Minibinder substitutions against a Nitrobacteraceae peptidase M15C domain-containing protein

The binder covers a surface made mostly of loops, with a little helix and strand, on a peptidase M15C domain-containing protein from Nitrobacteraceae. This surface offers the 83-residue minibinder aromatic, aliphatic and polar side chains, along with exposed backbone.

Target sequence: MPNAAVAANVYAWPKDTTAAKNAFYGNFHAARWQQQYLIRITTPFQMYYDKKPIPSLLVNRMCAQAMLSCFNDIWNACDHDQKKVDAAGASDFGGCFNIRPIAGSKNWSNHSWACAVDLSPRSNGFNMKATLSRVVIDVFKAHGARWGGDYRGRKDPMHFEFIRPA

Starting binder: MLKKFTEEELKLIIEEAVGFSPENKDYLEKLFDKWKKSEGKDIKLAEEIVNIAFDILGVPKEEHDEYKNIPLNLPKIRKLRKR

Computed backbone of the complex, before any changes:
Amino acid sequence: MPNAAVAANVYAWPKDTTAAKNAFYGNFHAARWQQQYLIRITTPFQMYYDKKPIPSLLVNRMCAQAMLSCFNDIWNACDHDQKKVDAAGASDFGGCFNIRPIAGSKNWSNHSWACAVDLSPRSNGFNMKATLSRVVIDVFKAHGARWGGDYRGRKDPMHFEFIRPA
Amino acid sequence: MLKKFTEEELKLIIEEAVGFSPENKDYLEKLFDKWKKSEGKDIKLAEEIVNIAFDILGVPKEEHDEYKNIPLNLPKIRKLRKR
Repeated sequence: MPNAAVAANVYAWPKDTTAAKNAFYGNFHAARWQQQYLIRITTPFQMYYDKKPIPSLLVNRMCAQAMLSCFNDIWNACDHDQKKVDAAGASDFGGCFNIRPIAGSKNWSNHSWACAVDLSPRSNGFNMKATLSRVVIDVFKAHGARWGGDYRGRKDPMHFEFIRPA
Repeated sequence: MLKKFTEEELKLIIEEAVGFSPENKDYLEKLFDKWKKSEGKDIKLAEEIVNIAFDILGVPKEEHDEYKNIPLNLPKIRKLRKR
């Protein structure tokens, strides 16, 4: 049995409501939120956005260590081999800090708080069968992340978020 | 009062936001292309582009109207993140 209950207690991610997200991750509309909450992390393997190498990711400081731990665990599971990371789908960055509304909603995407990450977006689109390695999915879940591939409605297999269901 | 933004103003603020956070490029460009298809007549969409770019750049929501002269305020916007 994995230690999912212990991991969830350690991280205690907020519920998926605006109030809980603002309380934990800060209100991204507020003065100085960028300075208070956004940090850059450097991953242990090379990541790419739109096929171009990127040196770092912008992440909410409240989940940045969990995000980095996920990438470190993936690196270790891939034997520190960039080709294995690439094949697992973990190096194709789709976004973390990305301010946008949810289509047809008054609510903001969880990416607006920089507490979610998309991986391999081209092959893991809405309702597609996931191409991400099971290792990637299991690593994020072990850190209490919610995987969009498990959504009850429209599935989003690229998407992981450090948010609990409302 | 809604401000009518020029194409040059929208390009400037989008370039600034994308320079700070490249992963915001696709959504902003989608909105910009939609605004261009309106031949610049969709004033609300231009406002949305600017407001989202300001959010990306750290302009507090209650101050968005103060920064809408984009060429004048770019240096000020850049300084928000350095403090």

All structures and outcomes here come from computational predictions assessed at the interface, not from measurements. Each design is compared with the working design, the best so far, which at first is the starting binder. Target residues are marked as such, and all others belong to the binder.

1. Pro22, in helix 2, rests against target Tyr49, while Arg81, in helix 5, grazes target Gln35. How would affinity compare in a version that differs only by P22Q and R81I? It is predicted to be far lower. No reliable bound arrangement emerges. Losing proline's rigid, nonpolar ring may matter, but the two effects cannot be separated.

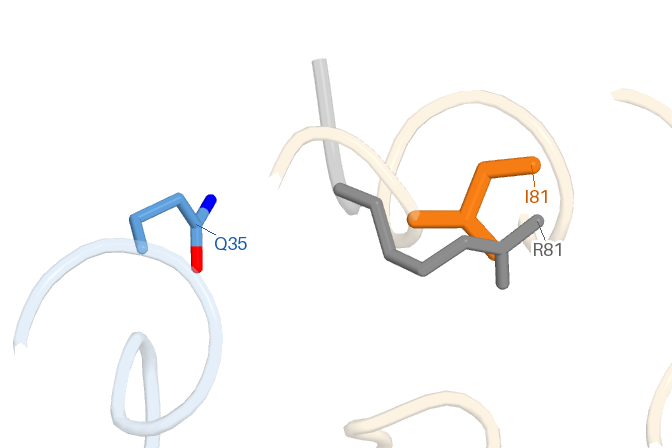
R81I near target Gln35, overlaid on the earlier pose, with the old side chain gray, the new one orange and the target blue. Only one of the repeated predictions is pictured each time, with dashes for its possible hydrogen bonds; the text goes by what most predictions agree on, which may be fewer bonds.

2. The loop residue Ser21 lies against target Phe97 and hydrogen-bonds to its backbone, and the backbone of Leu80, in helix 5, bonds to target Gln35. Might the design with S21Y and L80Q bind more poorly? Yes, much poorer binding is expected. The binder cannot be placed with confidence, perhaps because tyrosine is too bulky for so close an approach to the target backbone.

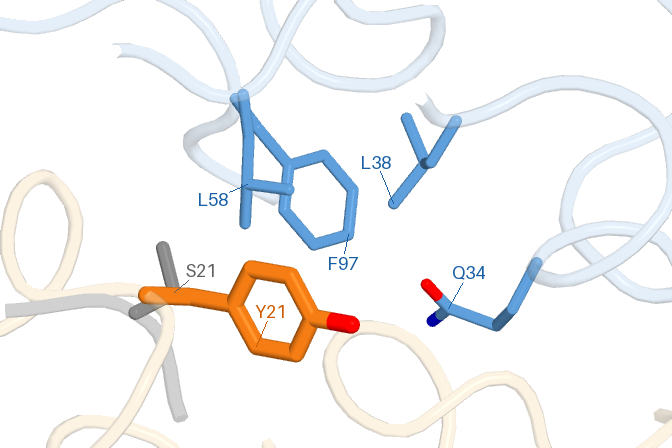
S21Y overlaid on the earlier pose, with target Gln34, Leu38, Leu58 and Phe97.

3. S21Q again replaces the serine beside target Phe97, and Y27D replaces a helix 2 tyrosine that leans on target Arg100 and Pro101. Is this design predicted to be the better binder? No, it is predicted to be far worse. Its position on the target is uncertain. Glutamine may crowd the serine's site, and aspartate lacks a broad ring to lay against arginine and proline.

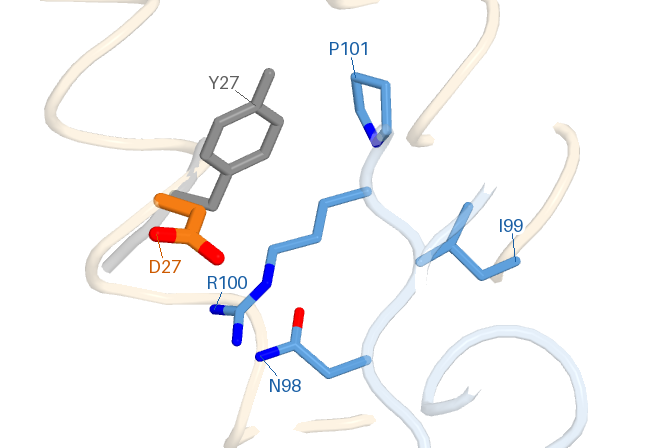
Y27D overlaid on the earlier pose, with target Asn98 through Pro101.

4. Asp55, in helix 3, hydrogen-bonds to target His29, touches target Ile99 and bonds through its backbone to target Gln34. The loop residue Pro60 meets target Ala31. With D55H and P60L, does the binder hold on as well as before? No, it is predicted to hold on less well. His55 only rests against target His29, and Leu60 finds no lasting partner. Backbone bonds from Ile56 to target Gln34 and from Lys61 to target His29 also vanish, suggesting that this whole stretch loosens.

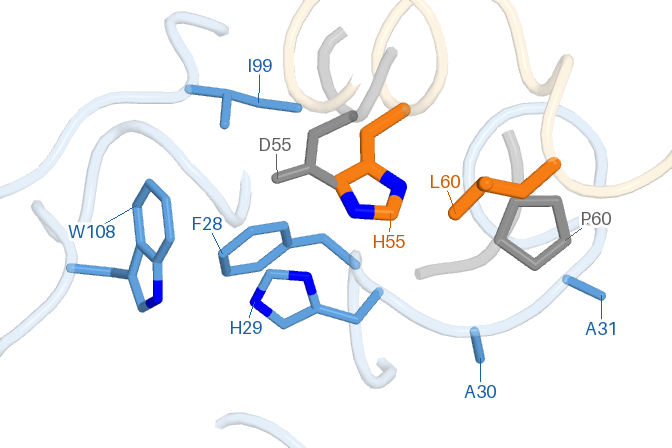
D55H and P60L near target His29, Ala31, Ile99 and Trp108.

5. P22V and Y27G replace the proline on target Tyr49 and the tyrosine on target Arg100 and Pro101. Would they hurt the binder's grip? Yes, they are predicted to weaken it. Val22 still reaches target Tyr49, but Gly27 makes no stable contact. The missing ring is a likely cause, and glycine may also destabilize the helix.

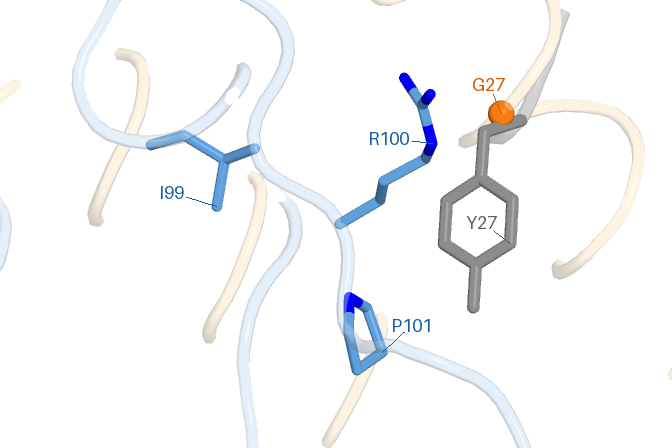
Y27G beside target Ile99, Arg100 and Pro101.

6. Imagine a design with Y27E, at the contact with target Arg100 and Pro101, and G58S, at a loop glycine that brushes target Gln34. How would its affinity compare? The computed affinity is much lower. No dependable complex is found. A negative charge near arginine seems a poor replacement for aromatic packing, although losing the glycine may contribute.

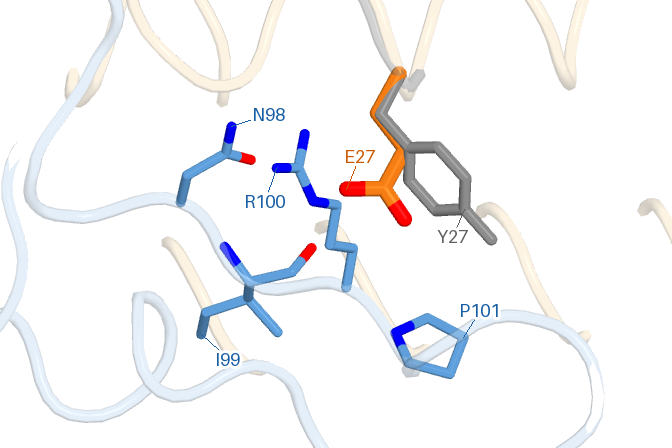
Y27E overlaid on the earlier pose, with target Asn98 through Pro101.

7. Glu48, in helix 3, only skims target Pro101, as Arg81 does target Gln35. Might E48G with R81H bind more poorly? Yes, poorer binding is expected. Neither new residue keeps a contact. Such faint interactions explain little, so the cost may lie in placing a flexible glycine within a helix.

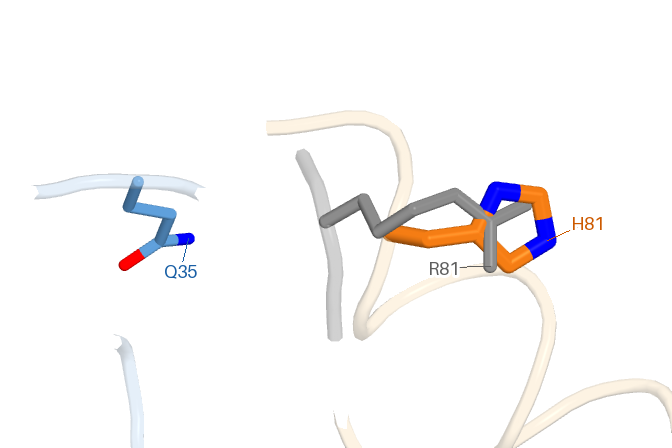
R81H near target Gln35.

8. D55R reverses the charge beside target His29 and Ile99, and G58M adds a long side chain at the glycine near target Gln34. Is this predicted to be the better binder? No, the prediction is far worse. Without a trustworthy bound structure the reason is uncertain, but both larger residues could crowd the interface.

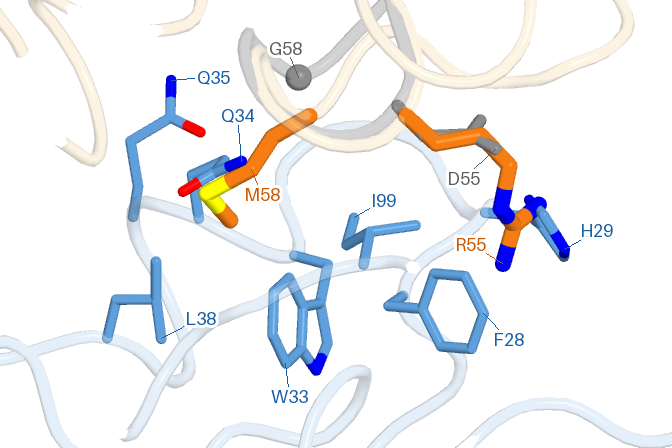
D55R and G58M overlaid on the earlier pose, near target His29, Gln34, Gln35 and Ile99.

9. D55I replaces the aspartate bonded to target His29 and Gln34. K61E replaces a helix 4 lysine that touches target His29 and shares a backbone hydrogen bond with it. Does the binder still hold on as well? Yes, and it is predicted to hold even better. Ile55 nestles against target Phe28, His29 and Ile99, Glu61 meets target Ala31, and the Gly58 backbone bonds to target Gln35, though some neighboring contacts lapse. Nonpolar packing plausibly suits this patch better than aspartate's charge, but neither substitution is tested alone. Both are carried into the new working design.

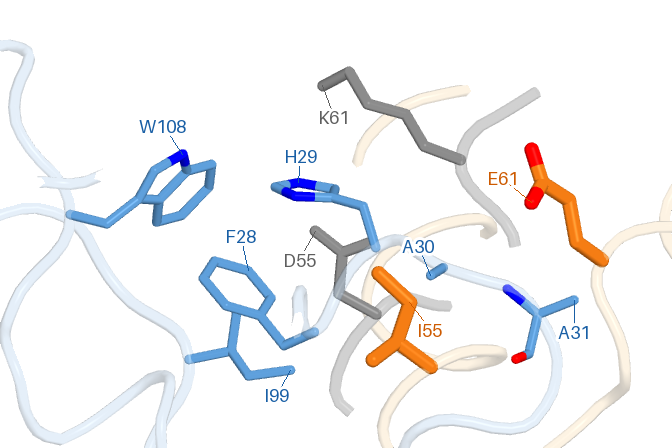
D55I and K61E near target Phe28, His29, Ala31 and Ile99.

10. Tyr27 still leans on target Arg100 and Pro101, while Glu48 now has no regular partner. Would Y27I with E48A hurt the grip? Yes, the modelled grip weakens greatly. The binder has no convincing placement. Alanine usually suits a helix, so a reasonable inference is that position 27 needs tyrosine's shape more than mere hydrophobicity.

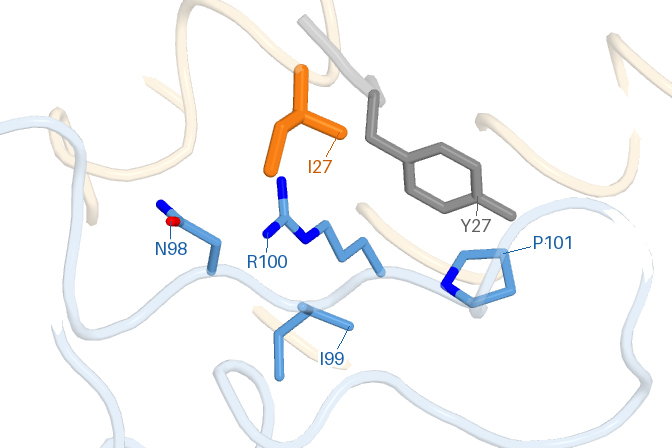
Y27I beside target Asn98 through Pro101.

11. Ile55 sits against target Phe28, His29 and Ile99, while Ile56 touches target Phe97 and bonds through its backbone to target Gln34. How would affinity compare with I55S and I56L? It is predicted to fall sharply. No clear binding mode remains. Serine probably leaves the nonpolar patch uncovered, and leucine's different branching may add to the loss.

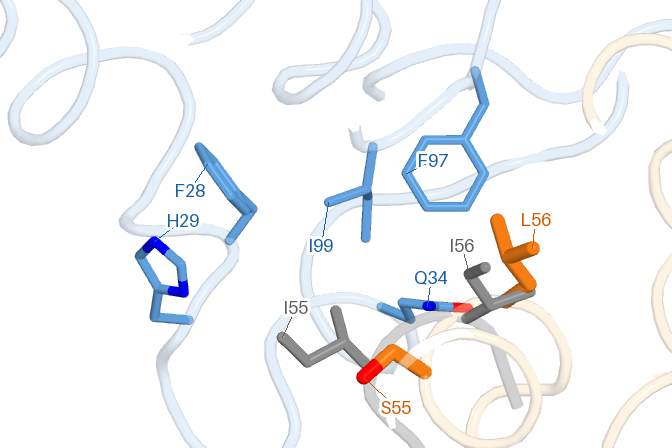
I55S and I56L with target Phe28, His29, Gln34, Phe97 and Ile99.

12. The loop residue Phe20 lies against target Gln34 and Leu58, its backbone bonded to target Arg40, and Glu61 touches target Ala31. Might F20I with E61H bind more poorly? No, similar binding is expected, and the working design stays. Ile20 loses the ring's contacts but keeps the backbone bond, and His61 still meets target Ala31. A regained bond from Ser21 to the backbone of target Phe97 may offset the loss.

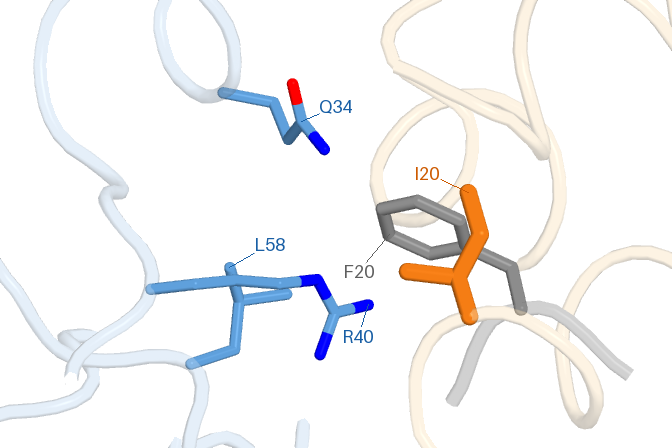
F20I with target Gln34, Arg40 and Leu58.

13. F20W and Y27W enlarge two rings, the first on target Gln34 and Leu58, the second on target Arg100 and Pro101. Is this design predicted to bind better? No, it is predicted to bind worse. Trp20 keeps the backbone bond but trades its packing for a hydrogen bond to target Gln34, while Trp27 keeps tyrosine's partners. Contacts rearrange from Ile56 to Glu61, so the larger rings may seat the binder less comfortably.

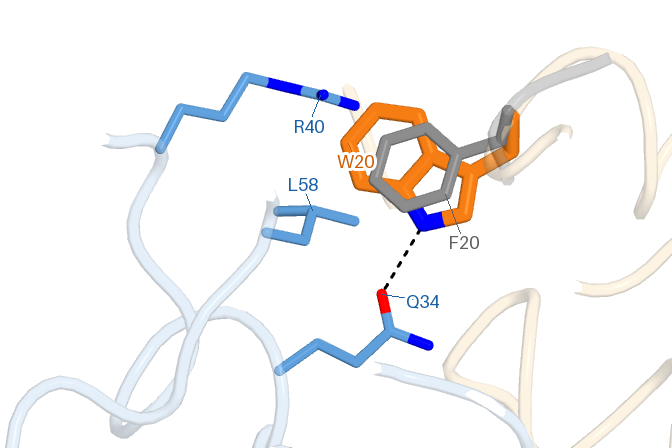
F20W with target Gln34, Arg40 and Leu58.

14. Ala46, in helix 3, has no lasting contact with the target, and the terminal Arg83 just reaches target Gln35. With A46S and R83H, does the binder hold on as well as before? Yes, it is predicted to hold about as well. His83 touches target Leu38 and Ile39 and bonds to the backbone of the former, but contacts at a possibly mobile chain end may be worth little. Neither substitution is kept.

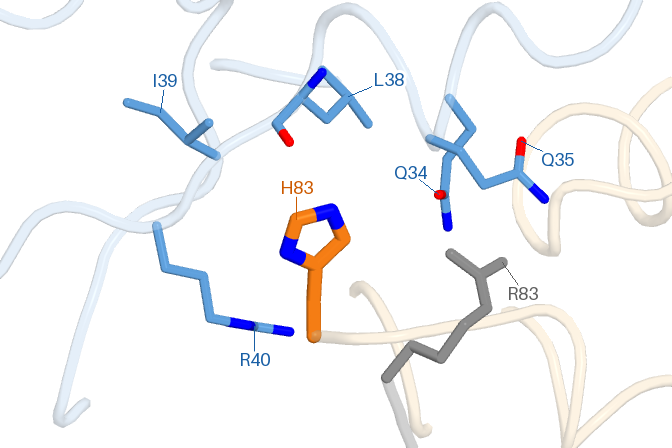
R83H near target Gln35, Leu38 and Ile39.

15. E48F and E61I replace two glutamates with nonpolar residues, the first without a regular partner and the second on target Ala31. Would they hurt the grip? Yes, severe weakening is predicted. The binder shifts, neither new side chain engages the target, and Pro60 loses a contact with target Arg32. The added hydrophobic surface apparently finds nothing on the target to cover.

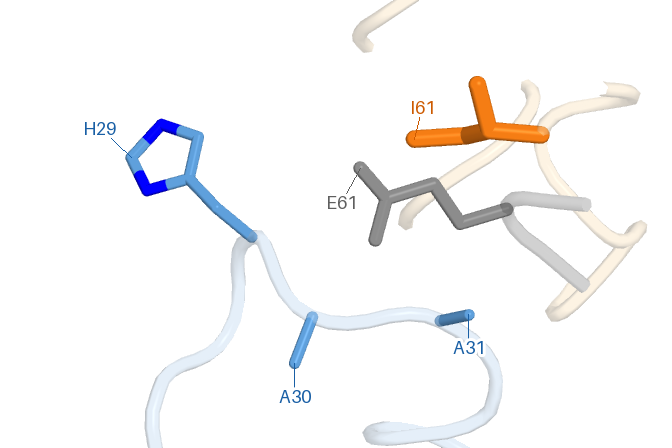
E61I near target His29, Ala30 and Ala31.

16. Ile52, in helix 3, rests on target Ile99, and the Gly58 backbone bonds to target Gln35. How would affinity compare in a version with I52W and G58Q? It is expected to be far lower. The complex cannot be modelled reliably. Tryptophan may overfill the space, or the loop may need backbone angles that glycine adopts most easily.

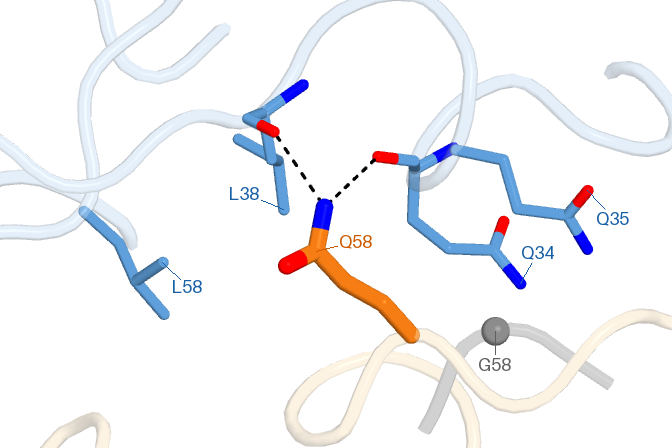
G58Q with target Gln34, Gln35, Leu38 and Leu58.

17. Neither Val18, in the loop before helix 2, nor Arg81 is in consistent contact with the target. Might V18P with R81Q bind more poorly? No, it is expected to bind better. The new residues also make no lasting contact, so any effect is probably indirect. Ser21 regains its bond to the backbone of target Phe97, Glu23 meets target Asn98, and Asn24 bonds to target Asn98 in place of target Phe97, while Gly58 loses its bond to target Gln35. Proline may stiffen the loop in a useful shape, though its effect is not isolated. Both substitutions join the working design.

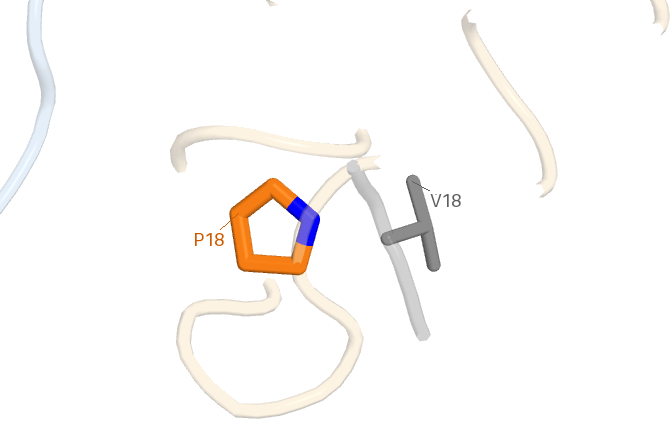
V18P with the old binder overlaid on the new pose and no target residue close enough to draw.

18. Asn24, in helix 2, lies against target Asn98 and Ile99, hydrogen-bonding to the first and to the backbone of the second. Glu48 now touches target Pro101. Is the design with N24Q and E48L predicted to bind better? No, it is predicted to be far worse. No credible placement results. Glutamine's extra carbon may misalign the amide's hydrogen bonds, though Leu48 could share the blame.

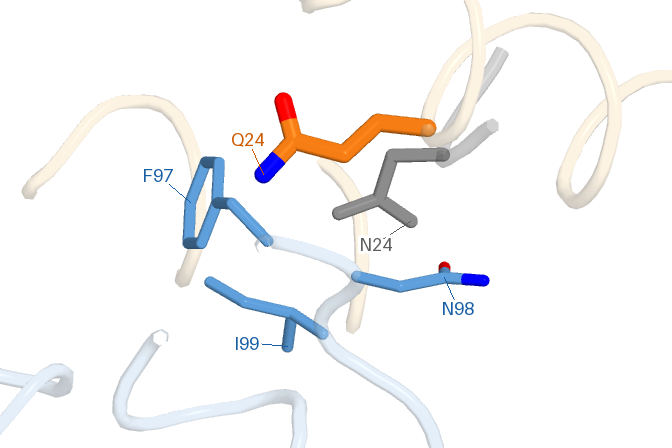
N24Q overlaid on the earlier pose, with target Phe97, Asn98 and Ile99.

The best overall is design 17, which carries V18P, D55I, K61E and R81Q. Its interface is modelled with confidence, and it is predicted to bind far better than the starting binder.

Final binder: MLKKFTEEELKLIIEEAPGFSPENKDYLEKLFDKWKKSEGKDIKLAEEIVNIAFIILGVPEEEHDEYKNIPLNLPKIRKLQKR

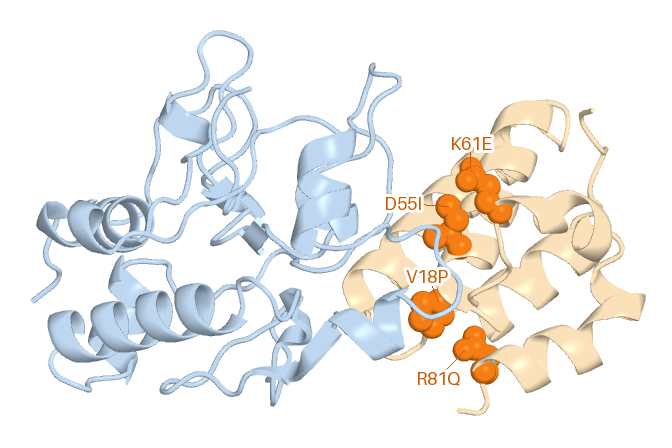
The final complex, with the target pale blue, the binder pale orange and the side chains that differ from the start as orange spheres.

What does this target want from a binder? Because substitutions come in pairs, preferences at single positions are inferences. The predictions favor polar side chains that hydrogen-bond to the target backbone between Cys96 and Ile99, namely a small Ser21, Glu23 and the short amide of Asn24. Beside them, Pro22 and Asp26 meet target Tyr49, and Tyr27 covers target Arg100 and Pro101. Every design that replaces this tyrosine is predicted to bind worse. Position 20 bonds through its backbone to target Arg40 and appears to accept phenylalanine or isoleucine.

On helix 3, the predictions favor medium-sized nonpolar residues, with isoleucine at 52, 55 and 56, and Ile55 covering target Phe28, His29, Ile99 and Trp108. They also favor keeping Gly58 and Pro60, pairing Glu61 with Ile55, and pairing Pro18 with Gln81. They argue against added bulk at 21, 24, 52 or 58, against charged or polar residues at 55, and against trading Glu48 for glycine or a nonpolar side chain.